Engineer: The target is an SMI1/KNR4 family protein from Gammaproteobacteria.

Target sequence: MQKLVDSLKLLFQEYDCEIEPTSNNALNIFRSKANALSVPKDVIEQLIEFYVHFYEVPCLDSLTLHSCDDSQLFEWWGDSEIWLGSRDYYILRWSADKNRFCVGDSSNVSFGEEEEFSCLSESILYLVNVYN

Starting minibinder: MSLVEEFMERFKSIGGSVEELEELYNEVKKVVEKMDLSPEELEEAERALKAIKYNEYVEIKREARQ

Analyst: Every structure and every effect on binding here is predicted by a model, not measured.

Engineer: The first trial is E20K+E44Q+R47N. On binder helix 3, E44 rests against target V109, while R47 forms a salt bridge with target E81 and lies against S110 and F111. E20, on helix 2, has no stable contact. What happens?

Analyst: Predicted binding is reduced, so the starting design remains the current lead. Q44 still meets target V109 and K20 stays free, but N47 only grazes V109 and F111. Losing arginine's reach and salt bridge is a plausible cause, though the swaps aren't separated.

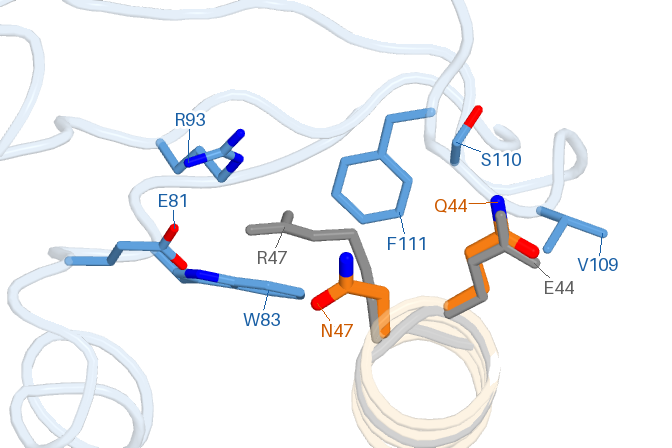
R47N and E44Q near target E81, V109 and F111, with old side chains gray, new ones orange and target residues blue. Here and below, any dashes link polar atoms that lie close in one sampled model; the text goes by what most predictions agree on, which may be fewer bonds.

Engineer: What about E44R+R47I+K61F? Farther along helix 3, K61 hydrogen-bonds to target H66 and pairs with D70.

Analyst: It scores far below the current lead, and the model cannot place the binder reliably. Removing the salt bridges to target E81 and D70 together may be responsible.

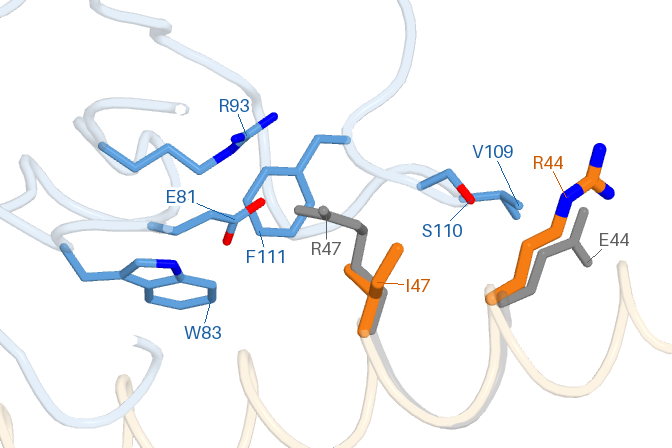
R47I and E44R laid onto the earlier pose, near target E81, V109 and F111.

Engineer: Next is Y54F+N55H+E63R, all on helix 3. Y54 sits among target H66, Q72, W83, G85, S86 and I91, hydrogen-bonding to H66 and the G85 backbone. N55 hydrogen-bonds to target S106, and E63 has no regular partner.

Analyst: This is a large predicted loss, with no dependable pose. Phenylalanine lacks the hydroxyl that tyrosine offers this pocket, which makes Y54F a suspect, but the other swaps could contribute.

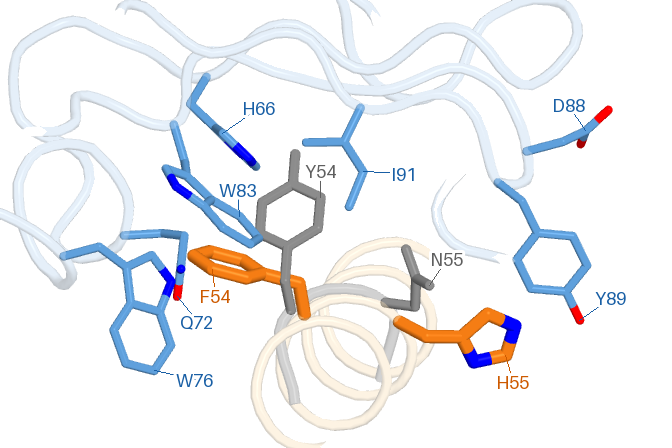
Y54F and N55H laid onto the earlier pose, near target H66, W83 and Y89.

Engineer: And N55K alone, replacing the asparagine that bonds to target S106?

Analyst: It underperforms in silico. K55 reaches the target's D88 backbone and Y89 instead, and binder K61 loses its hydrogen bond to target H66. The new contacts apparently don't repay those losses in this design.

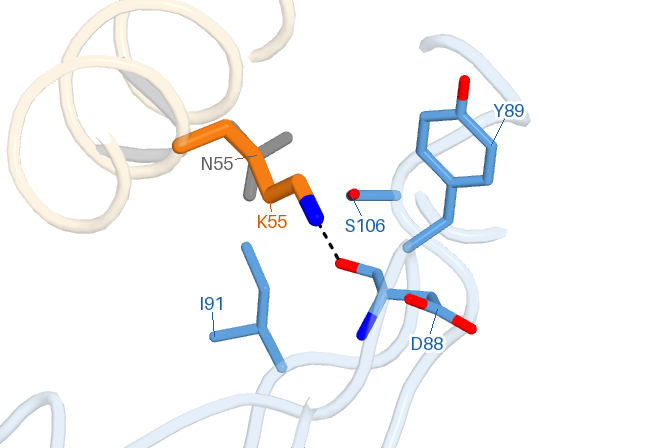
N55K beside target D88, Y89 and S106.

Engineer: How does Y57R fare? This helix 3 tyrosine lies against target H66, D70 and Q72, with a hydrogen bond to D70.

Analyst: Predicted binding is improved, and it becomes the current lead. R57 forms a salt bridge with target E75, hydrogen-bonds to S71 and touches Q72. Binder K61 and the Y54 backbone also gain hydrogen bonds to target Q72. A long, positive side chain probably suits this acidic, polar stretch.

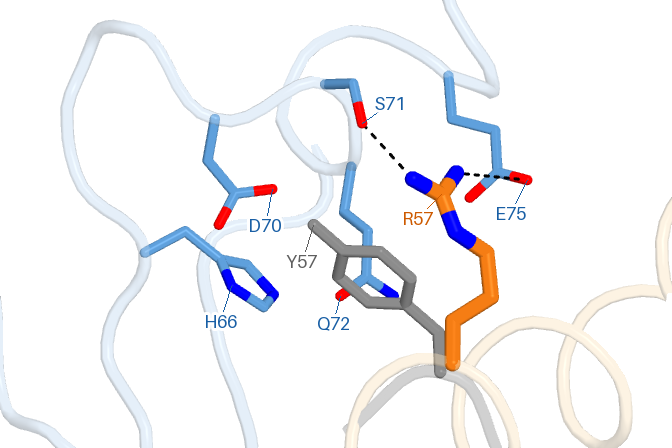
Y57R among target D70, S71, Q72 and E75.

Engineer: Then A51T, where the helix 3 alanine touches target F111?

Analyst: It is predicted to bind far more weakly. T51 meets target W83 as well as F111, but binder R47 comes away from target S110 and F111, and binder Y25 from target W76. A branched side chain may wedge these surfaces apart.

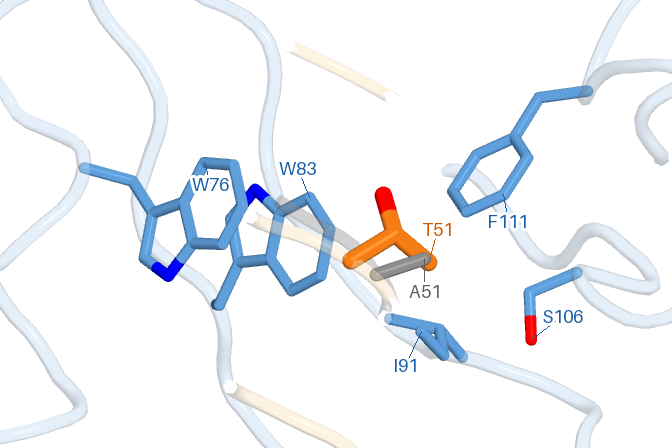
A51T beside target W83 and F111.

Engineer: What does F11Y do? F11, on helix 1, makes no lasting contact with the target.

Analyst: Predicted binding is essentially unchanged, and the swap isn't kept. Binder K61 gains some packing against target Q72, but Y11 finds no partner, so its hydroxyl seems to have nothing to do in this pose.

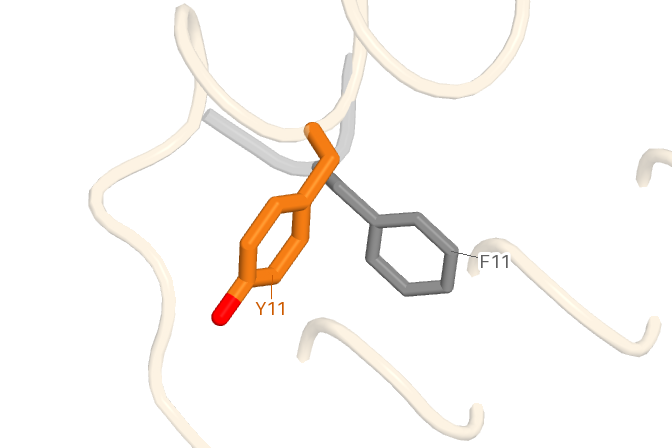
F11Y, with no target residue close enough to draw.

Engineer: And R47F? In the current lead, R47 pairs with target E81 and E114 and touches S110 and F111, but also sits near the target's positive R93.

Analyst: It scores about level, so arginine stays. F47 lies against target W83, R93 and F111, while binder E44 leaves target V109. Aromatic packing and relief from repulsion may roughly offset the lost salt bridges.

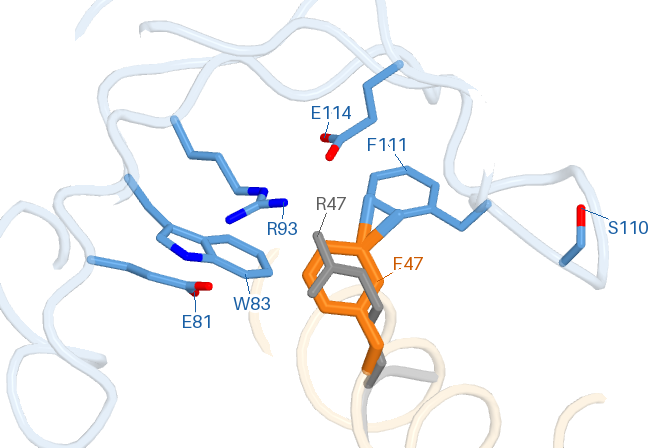
R47F among target E81, W83, R93 and F111.

Engineer: Now E44Y+Y54L+R65N, on helix 3. E44 touches target V109, Y54 fills the pocket by target H66 and W83, and R65 pairs with target E56 while resting on P58.

Analyst: Predicted binding is sharply reduced, and no trustworthy pose emerges. Leucine gives up tyrosine's ring and hydroxyl, and asparagine cannot form a salt bridge. This trial can't apportion the loss.

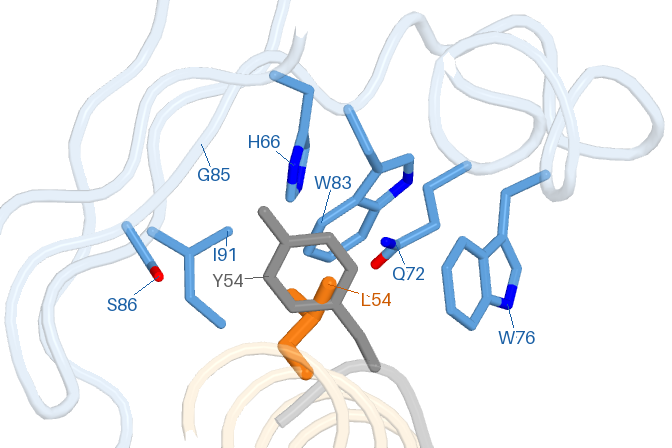
Y54L among target H66, W83, G85 and I91.

Engineer: What about R47M, replacing that same arginine between target E81, E114 and R93?

Analyst: It outperforms the current lead in silico and is carried forward with Y57R. M47 nestles against target F111, and binder K61 adds packing with target Q72. Methionine probably keeps a long nonpolar reach without repelling target R93. Since phenylalanine only breaks even, flexibility or shape may matter too.

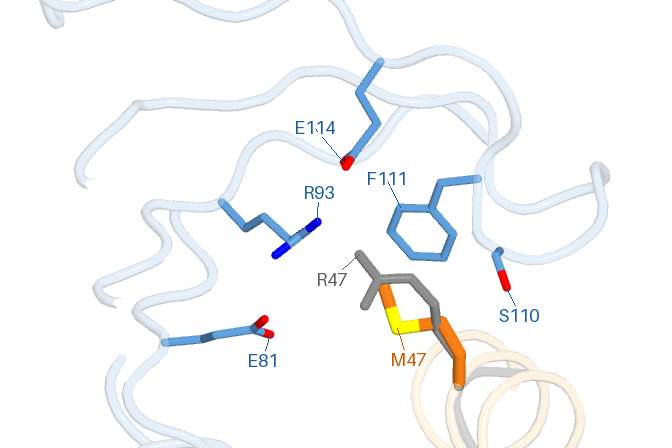
R47M near target E81, R93 and F111.

Engineer: Suppose R57Y restores the tyrosine, where arginine now engages target S71, Q72 and E75.

Analyst: That brings a predicted loss, so R57 stays. Y57 returns to target H66, D70 and Q72, but the E75 salt bridge goes, as do the bonds from binder Y54 and K61 to target Q72. Arginine's advantage seems to hold with either arginine or methionine at binder position 47.

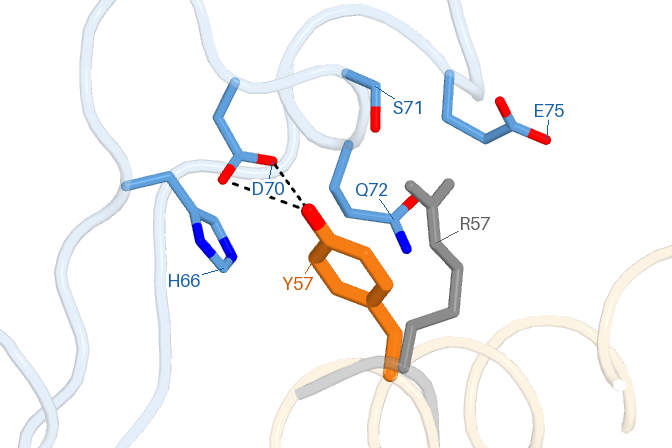
R57Y among target H66, D70, Q72 and E75.

Engineer: And Y54L by itself? The tyrosine still bonds to target H66 and the G85 backbone, and presses against W83 and I91.

Analyst: It scores far below the current lead, with no reliable placement on the target. Here the loss belongs to this swap alone. Hydrophobicity is apparently not enough for a pocket that offers both ring packing and hydrogen bonds.

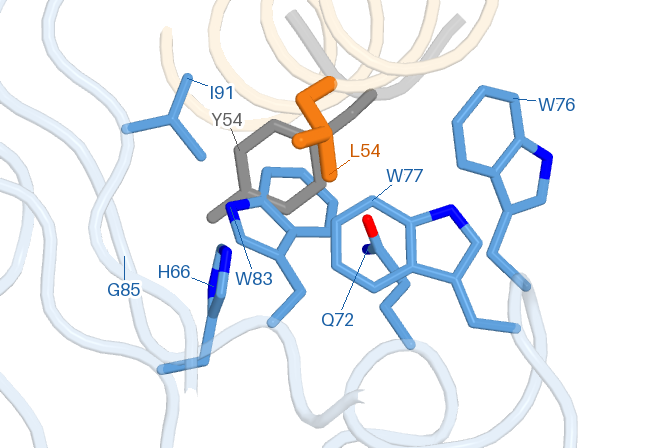
Y54L surrounded by target H66, W76, W83 and I91.

Engineer: Next comes E22H+A51I+R62P. E22, on helix 2, sits near the like-charged target E75. On helix 3, A51 touches target F111 and R62 touches target C59.

Analyst: The predicted loss is large. I51 reaches target S106, V109 and F111, and helix 1 picks up contacts, but H22 and P62 have no stable partners and binder K50 loses a salt bridge to target E81. Isoleucine may crowd the interface, and proline may disrupt the helix.

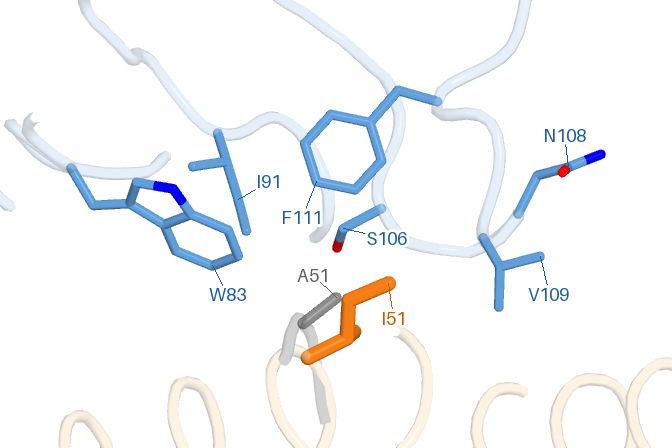
A51I near target S106, V109 and F111.

Engineer: What if E22S alone removes that negative charge near target E75?

Analyst: Predicted binding is about unchanged, so E22 stays. S22 touches nothing consistently. Helix 1 gains contacts with target S107 and V109, while binder K53 loses its salt bridge to target E75 and binder Y25 leaves target W76. These shifts may cancel, or the repulsion may matter little.

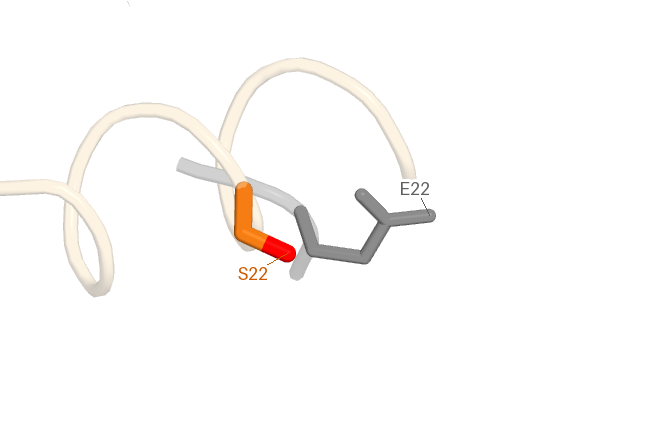
E22S with the old binder laid onto the new pose and no target residue close enough to draw.

Engineer: How about F11Y+V31A+N55K? Neither F11 nor V31, on helix 2, has a steady target partner, and N55 bonds to target S106.

Analyst: It is predicted to bind more tightly, and all three swaps enter the current lead. Y11 now lies against target Y89, S106 and S107, with a hydrogen bond to S106 and a backbone bond to Y89. Binder V4 and M8 settle onto target V109. A31 makes no contact, and K55 merely brushes target D88 and Y89.

Separately, in earlier designs, F11Y is neutral and N55K is a predicted loss. Perhaps removing N55 frees target S106 for the tyrosine, though V31A or the M47 background could also matter.

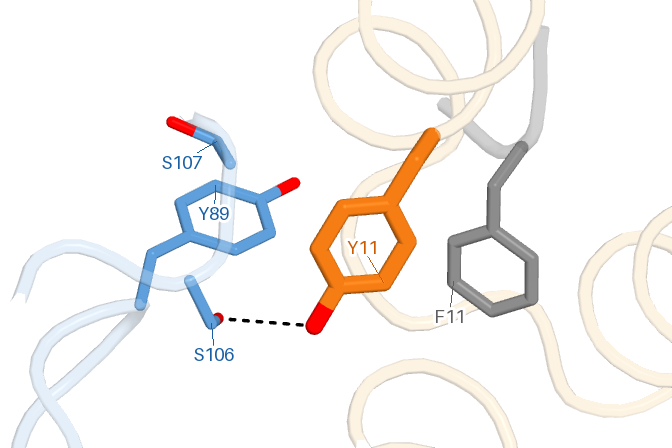
F11Y with the old binder laid onto the new pose, beside target Y89, S106 and S107.

Engineer: Then Y11T, replacing the ring that now meets target Y89, S106 and S107?

Analyst: It underperforms by a wide margin in silico. T11 keeps the backbone bond and packing with target Y89 but loses S106 and S107, and binder V4 leaves target V109. Tyrosine's long side chain appears to anchor helix 1 in this pose.

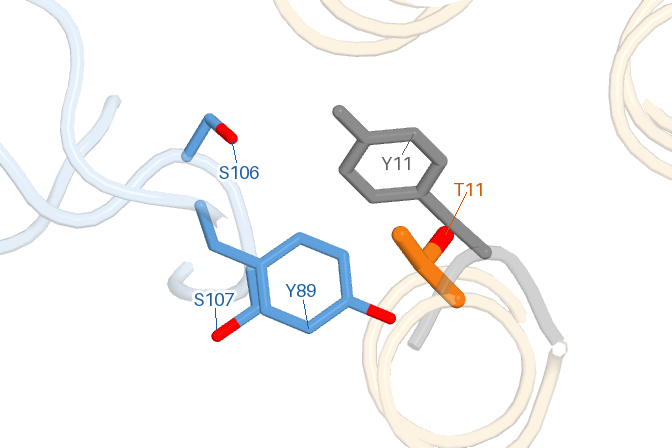
Y11T beside target Y89, S106 and S107.

Engineer: And K12L+M47L+A51H? K12, on helix 1, touches target S107 and bonds through its backbone to Y89. M47 rests on target S110 and F111, and A51 on F111.

Analyst: Predicted binding is greatly reduced. L12 retains lysine's contacts, but L47 trades target S110 and F111 for V109. H51 presses against target W83, S106, V109 and F111 and bonds to the S106 backbone. Crowding would fit the other swaps at position 51, although it isn't isolated here.

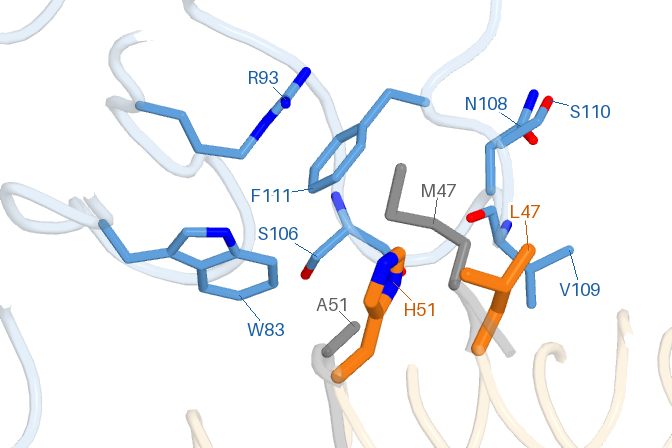
A51H and M47L near target W83, S106, V109 and F111.

Engineer: Which design comes out best overall?

Analyst: The one carrying F11Y+V31A+R47M+N55K+Y57R, which scores far above the start and has a confidently predicted interface.

Final sequence: MSLVEEFMERYKSIGGSVEELEELYNEVKKAVEKMDLSPEELEEAEMALKAIKYKERVEIKREARQ

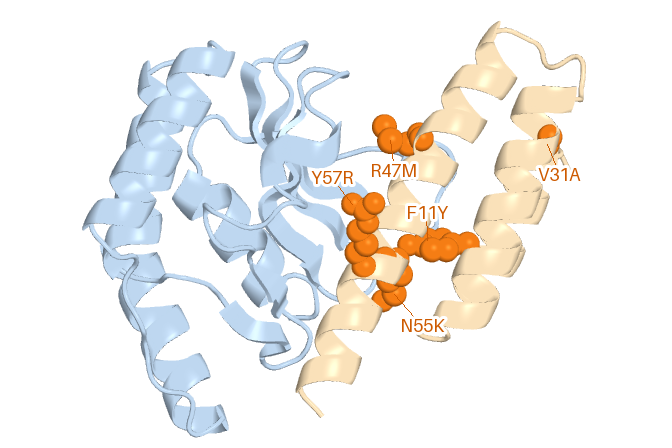
The final complex, with the target pale blue, the binder pale orange and side chains that differ from the start as orange spheres.

Engineer: So what does this target want from a binder?

Analyst: The predictions favor a helix that sets a tyrosine, at position 54, into the pocket of target H66, W83, G85 and I91. Beside target F111, they favor a small alanine at 51 and a flexible, nonpolar methionine at 47. Positive side chains meet the target's acidic ones: binder R57 pairs with E75, K50 with D79 and E81, K61 with D70, and R65 with E56, though of these only position 57 is varied alone. Helix 1 adds another patch, with binder Y11 on target Y89, S106 and S107, an arrangement that appears when V31A and N55K accompany it.

They argue against replacing the tyrosine at 54, enlarging 51 or shortening 11 once it engages, even where a swap adds contacts. Less certainly, because those swaps come in groups, they also discourage a short polar residue at 47, proline in helix 3 and removing the charges at 61 and 65.